Editing a nanobody against a DUF488 domain protein

A tryptophan in a surface loop, followed directly by a glutamate and a lysine, is the most distinctive residue of this site on a DUF488 domain-containing protein from Enterobacterales. The binder was a nanobody, and a script chose its edits, applying each step to the best design so far, here called the parent sequence. All structures and binding outcomes were computed, with no measured affinities behind them.

The target sequence: MKTSCFSLYKGDGRISIARYAPRNTPAGYRIYNKLAPGSWFNSVSEAKYNELFRNEILAPLDPRRTWDELHAMTGGYEPVLLCWEKPGEFCHRHLVASWFEQELGVTVSEYDPKATPQQALF

The starting nanobody: QVQLVESGGGLVRTGGSLRLSCAASGSLSGAYVMKWYRQAPGLQREWIATIGNLGGIHYASSVEGRFTGSRENEETVYLYLNNLEPEDTAVYYCEVLDYEEGEEYWGQGTQVTVSS

Predicted starting complex, target first:
Amino acid sequence: MKTSCFSLYKGDGRISIARYAPRNTPAGYRIYNKLAPGSWFNSVSEAKYNELFRNEILAPLDPRRTWDELHAMTGGYEPVLLCWEKPGEFCHRHLVASWFEQELGVTVSEYDPKATPQQALF
Amino acid sequence: QVQLVESGGGLVRTGGSLRLSCAASGSLSGAYVMKWYRQAPGLQREWIATIGNLGGIHYASSVEGRFTGSRENEETVYLYLNNLEPEDTAVYYCEVLDYEEGEEYWGQGTQVTVSS
């Protein structure tokens, strides 16, 4: 499982976890609103956001069941969880990644479209 | 349609301060953010801050403590640049992301130049 954003990842396995999914993004993404932030998402500091997300969104969910539902939605593709925020920006997708890693002992990494090391100059 | 106008850029000495402003005009939904970015010549655009329309503010770790975002009203935000260094020289951009409309709008940027 990976995380990314709508503007960067266009491949298979796309699942929106945003509170507002894009309407004009290329077809083929699914929506999983159980992992979307609450109505507070735009009104609180990062610290309060993290607290509310953990307590209101993640705590009621079973991590194994959530993992299995996400994999079932993609029909055999690796799930890639999407929100709006670009790489390096604060986003709840990283809280979801950490939650799966902590609870299930799995790896959930941010999608890197450029796996070219700096020393590989052409 | 939303139009963005950044202002407040200029030439300033090392250790100086500036206030950038971004004014949005047009129709925004009830769910949007205004963001600050910068881009130095030959570098990738760097995210600085996100200012939520309901008051939440998030900063990049690289500028936290030196740069401060604030909201004047629903359509205008500021970025206070304090203790400026030559490496802060960049074009500073404002973006609006309207979550309900699924639209991104960009200003043309304002130049900040920090001299020694």

Numbering runs sequentially along each chain and follows no antibody scheme. The tryptophan is the target's Trp84, and most of the site around it lay in loops, with Glu46 and Tyr49 coming from a helical stretch. In the starting model, the nanobody's CDR3 lay across target Tyr20, Phe41 and Trp84, and its Glu95 and Glu104 formed salt bridges with target Lys86. CDR1 and CDR2 met at target Asn42, while the nanobody's Lys35, Tyr37 and Trp47 surrounded target Glu89.

The first step changed Glu100 to Ala and Glu103 to His, both in CDR3, and computed binding went down sharply. Glu100 had rested against target Tyr20, whereas Glu103 had no consistent partner. The edited nanobody could not be placed on the target with confidence, so there were no new contacts to inspect, and this step alone could not divide the blame.

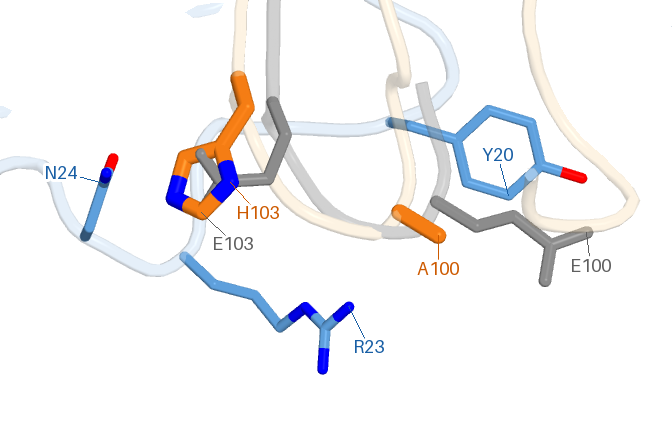
Glu100 to Ala and Glu103 to His near target Tyr20, Arg23 and Asn24, with old side chains in gray, new ones in orange and target residues in blue. Each close-up shows one of several predicted models, with close polar atoms joined by dashes; the text follows the consensus of the predictions, so the two can differ.

Ala31 to Pro in CDR1, together with Tyr99 to Phe in CDR3, made a much poorer predicted binder. Ala31 had touched target Tyr20. Tyr99 had lain against the target's Tyr20, Phe41 and Trp84 and hydrogen-bonded to its Glu85. Proline restricts the backbone and phenylalanine lacks the hydroxyl, so either might have mattered, but the model gave no reliable complex to examine.

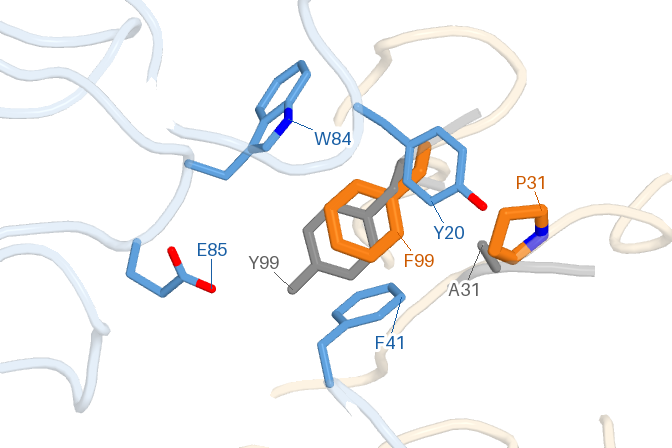
Tyr99 to Phe and Ala31 to Pro, with target Tyr20, Phe41, Trp84 and Glu85.

With Glu100 to Leu alone, computed binding fell steeply. Leucine kept the contact with target Tyr20, and a hydrogen bond involving the backbone appeared with target Arg23, so the contacts did not explain the loss. Possibly the negative charge had been useful near that arginine, although no salt bridge had been seen.

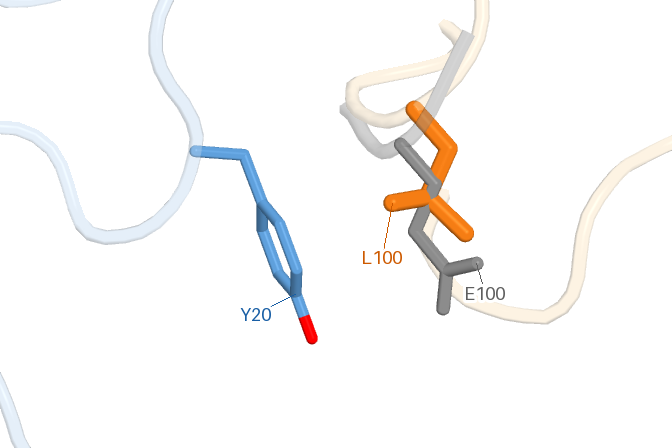
Glu100 to Leu beside target Tyr20.

Changing Tyr32 to Lys in CDR1 also gave a far poorer predicted binder. The tyrosine's link to target Asn42 had been a backbone hydrogen bond, which lysine could in principle make too, yet the placement of the nanobody became uncertain. The ring may have helped hold the loop in shape.

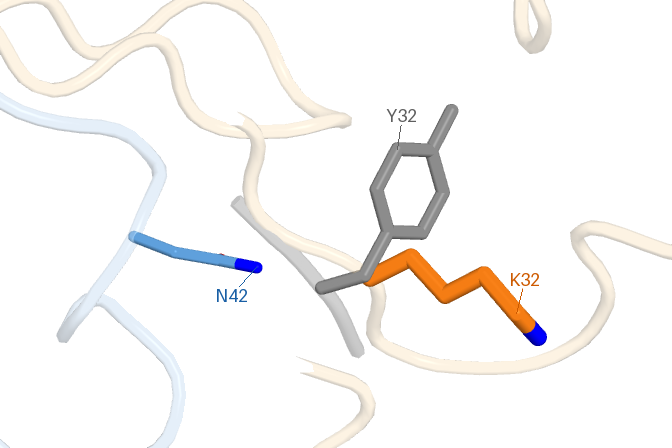
Tyr32 to Lys beside target Asn42.

Glu100 to Gly came next, and computed binding dropped a long way. With no side chain, the position lost its contact with target Tyr20 and found no steady replacement. Glycine may also have loosened CDR3, but what it shared with leucine was the missing carboxylate.

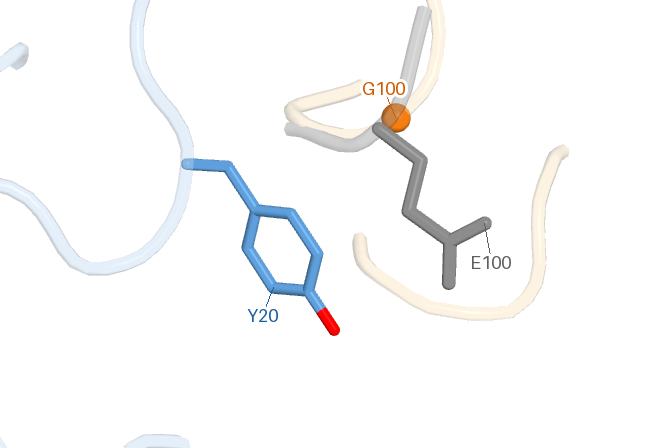
Glu100 to Gly beside target Tyr20.

Tyr99 to Leu produced a much poorer predicted binder. Leucine is hydrophobic, but it offers neither a flat ring for the target's Tyr20, Phe41 and Trp84 nor a hydroxyl for its Glu85. No trustworthy binding arrangement emerged, suggesting that hydrophobicity alone was not enough here.

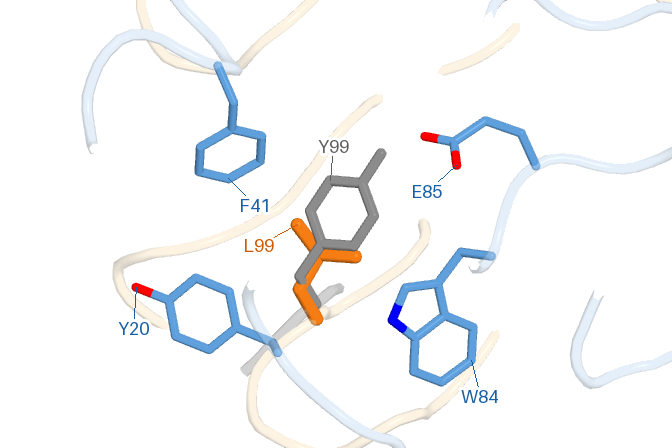
Tyr99 to Leu, with target Tyr20, Phe41, Trp84 and Glu85.

In CDR2, Asn53 to Ala sent computed binding down by a large margin. Asn53 had hydrogen-bonded to target Asn42. Alanine was linked to that residue backbone to backbone, and framework Tyr37 gained packing against target Glu89, but these did not compensate. An asparagine amide can both donate and accept hydrogen bonds, which probably made it a good match for the target's own amide.

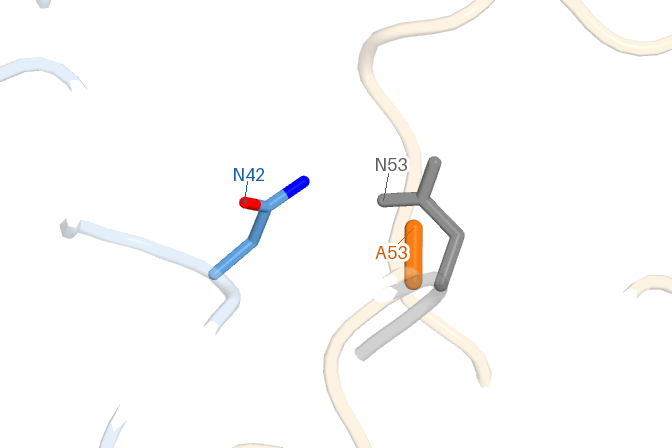
Asn53 to Ala beside target Asn42.

Pairing Gly56 to Tyr in CDR2 with Tyr99 to Ser gave a far poorer predicted binder. Gly56 had only grazed the target's Asn42, Ser43 and Val44, and a large ring might have crowded that loop. Serine kept a hydroxyl at position 99 but lacked the tyrosine's reach and aromatic surface. The complex could not be modelled confidently, and the two effects could not be separated.

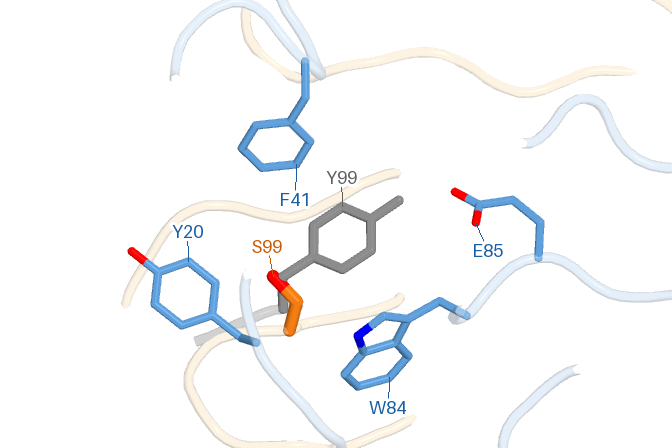
Tyr99 to Ser, with target Tyr20, Phe41, Trp84 and Glu85.

Glu100 to Ala was then tried by itself, and computed binding went down heavily. The parent's contact with target Tyr20 gave way to an uncertain placement, so this edit was sufficient for a loss like that of the first step. Leucine, glycine and alanine had now all fared badly, which pointed to the glutamate's charge or polarity more than its size.

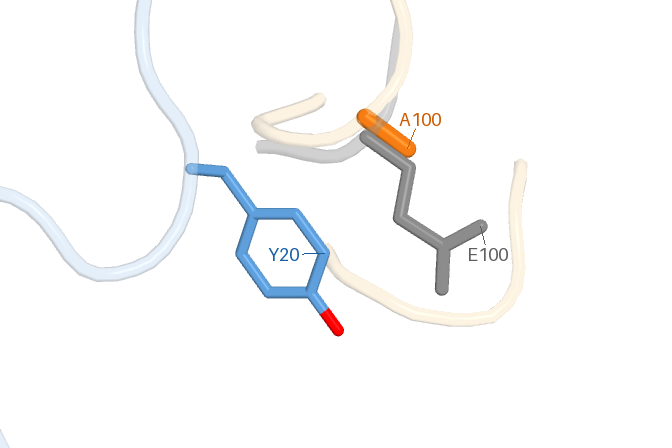
Glu100 to Ala beside target Tyr20.

Tyr32 to Gly in CDR1 with Glu104 to Gln in CDR3 yielded a much poorer predicted binder. The first edit removed the ring from the residue whose backbone met target Asn42. The second kept the side chain's shape but removed the charge needed for its salt bridge with target Lys86. Both were plausible causes, and no dependable model of the complex remained.

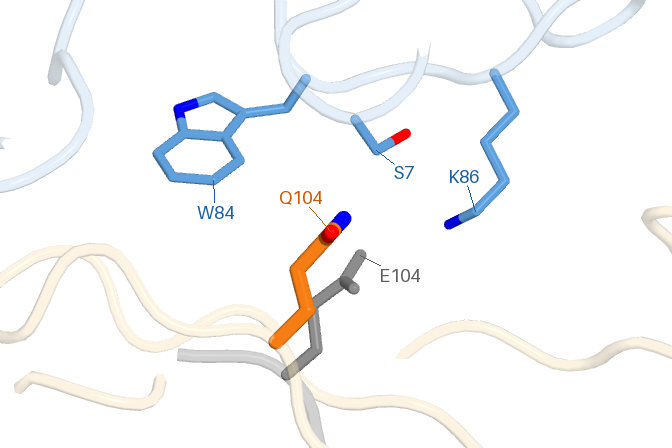
Glu104 to Gln, with target Ser7, Trp84 and Lys86.

When Tyr99 to Phe was made alone, computed binding again fell sharply. The ring that had met the target's aromatic residues was retained, yet removing its hydroxyl left the nanobody without a convincing placement. The hydrogen bond to target Glu85 was the likeliest explanation. Taken with the leucine result, this suggested that the position needed a polar tip at the end of a long, rigid side chain.

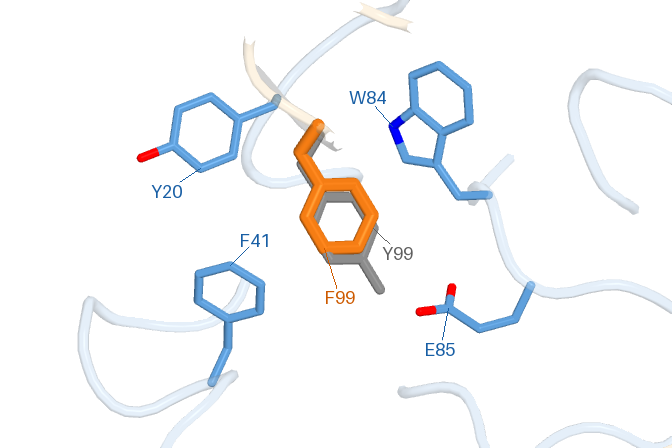
Tyr99 to Phe, with target Tyr20, Phe41, Trp84 and Glu85.

Tyr32 to Leu made a far poorer predicted binder. As with lysine, the model no longer settled on a bound arrangement, so the backbone hydrogen bond to target Asn42 could not be followed. Neither a charged nor an aliphatic side chain had stood in for tyrosine, consistent with a structural role for its ring.

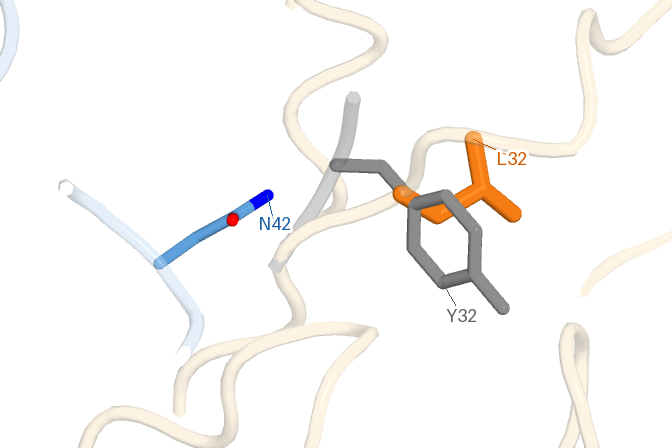
Tyr32 to Leu beside target Asn42.

After Gly55 to Arg in CDR2 and Leu97 to Tyr in CDR3, computed binding went far down. Gly55 had lightly brushed target Asn42 and Ser43, and Leu97 had sat against target Trp84. Both edits added bulk, and crowding was a reasonable guess, but the placement was too uncertain to test it or to single out either edit. The parent sequence was still the starting nanobody.

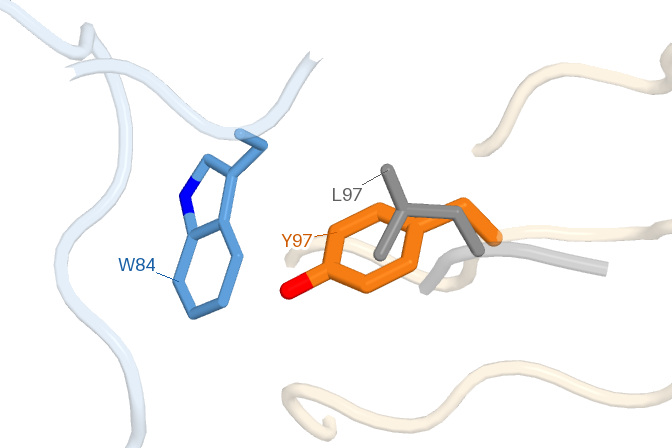
Leu97 to Tyr beside target Trp84.

Val33 to Ser in CDR1 with Glu101 to Pro in CDR3 gave a better predicted binder. Serine, like valine, made only glancing contact with target Asn42, and proline just reached target Arg23 where glutamate had had no steady partner. Elsewhere, the nanobody's Tyr37 gained packing against target Glu89, and its Lys35 no longer sat close to the like charge of target Lys86. Relief of that repulsion, or a stiffer CDR3, may have helped, though neither edit could be credited alone. Both were carried into the new parent sequence.

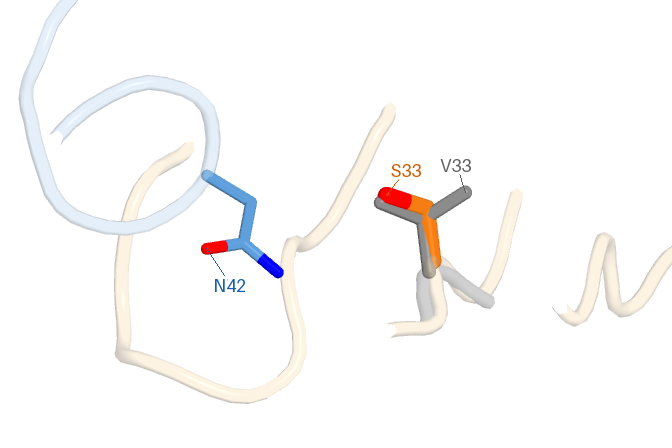
Val33 to Ser beside target Asn42.

On that parent, His58 to Phe in CDR2 made computed binding go up. Histidine had hydrogen-bonded to the backbone of target Val44 and lain against target Ser45, Glu46 and Phe90. Phenylalanine gave up the hydrogen bond, kept the packing and extended it to target Tyr49. The nanobody's Leu54 also gained a backbone-to-backbone hydrogen bond with target Asn42. A nonpolar ring seemed to suit the surface formed by Tyr49 and Phe90, and the edit joined the parent sequence.

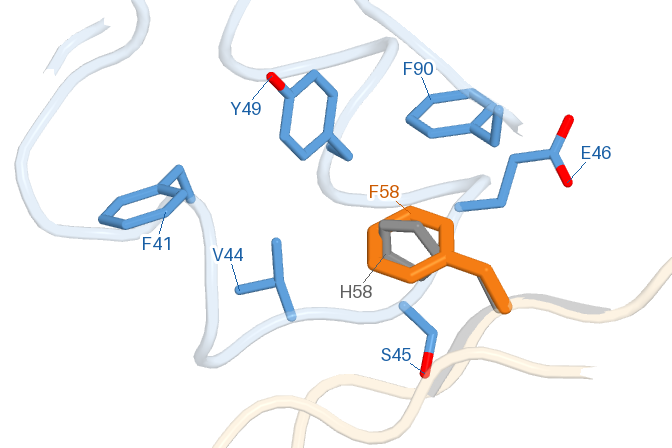
His58 to Phe, with target Phe41, Val44, Ser45, Glu46, Tyr49 and Phe90.

Ala31 to Ile in CDR1 then produced a better predicted binder. Alanine had reached only target Tyr20, while isoleucine also met Phe41 and Asn42, probably filling space that a methyl group had left open. The nanobody's Glu104 gained packing against target Trp84, although the Leu54 backbone bond to Asn42 was lost. This edit was kept too.

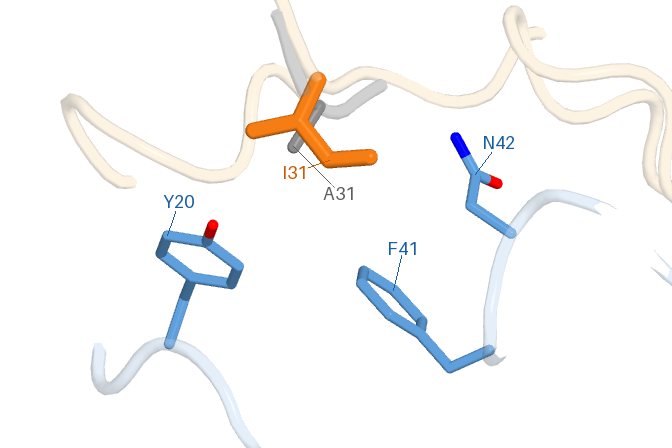
Ala31 to Ile, with target Tyr20, Phe41 and Asn42.

That design was the best of the run and a far better predicted binder than the start, carrying Ala31 to Ile, Val33 to Ser, His58 to Phe and Glu101 to Pro.

The final nanobody: QVQLVESGGGLVRTGGSLRLSCAASGSLSGIYSMKWYRQAPGLQREWIATIGNLGGIFYASSVEGRFTGSRENEETVYLYLNNLEPEDTAVYYCEVLDYEPGEEYWGQGTQVTVSS

Its interface was modelled with confidence. The nanobody's Ser33 and the backbone of its Gly56 now hydrogen-bonded to target Asn42, and its Glu95 lay near the like charge of target Glu89. Tyr99 kept its aromatic packing but no longer showed the hydrogen bond to target Glu85, so that explanation for the value of its hydroxyl remained tentative.

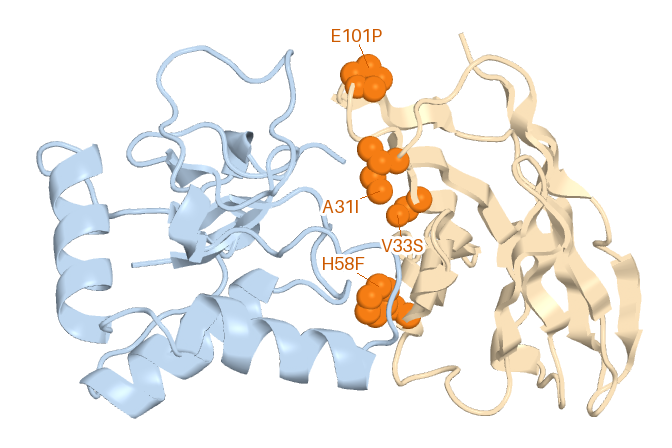
The final complex, with the target in pale blue, the nanobody in pale orange and the side chains that differ from the start as orange spheres.

For this target, the predictions favored covering its aromatic surfaces while preserving the polar contacts around them. On the nanobody, that meant tyrosine at 99 against target Tyr20, Phe41 and Trp84, a branched hydrophobic residue at 31, and phenylalanine at 58 against target Tyr49 and Phe90. They also favored glutamate at 100 beside target Tyr20, and tyrosine at 32 and asparagine at 53 around target Asn42. Ser33 and Pro101 were supported only as a pair. Leu97 against target Trp84, Glu95 and Glu104 facing Lys86, and Lys35 and Tyr37 facing Glu89 persisted throughout, though none was tested alone. The edits to avoid, by these predictions, were those that removed the charge at 100, the amide at 53, the ring at 32, or the ring or hydroxyl at 99, with weaker evidence against adding bulk at 55, 56 or 97.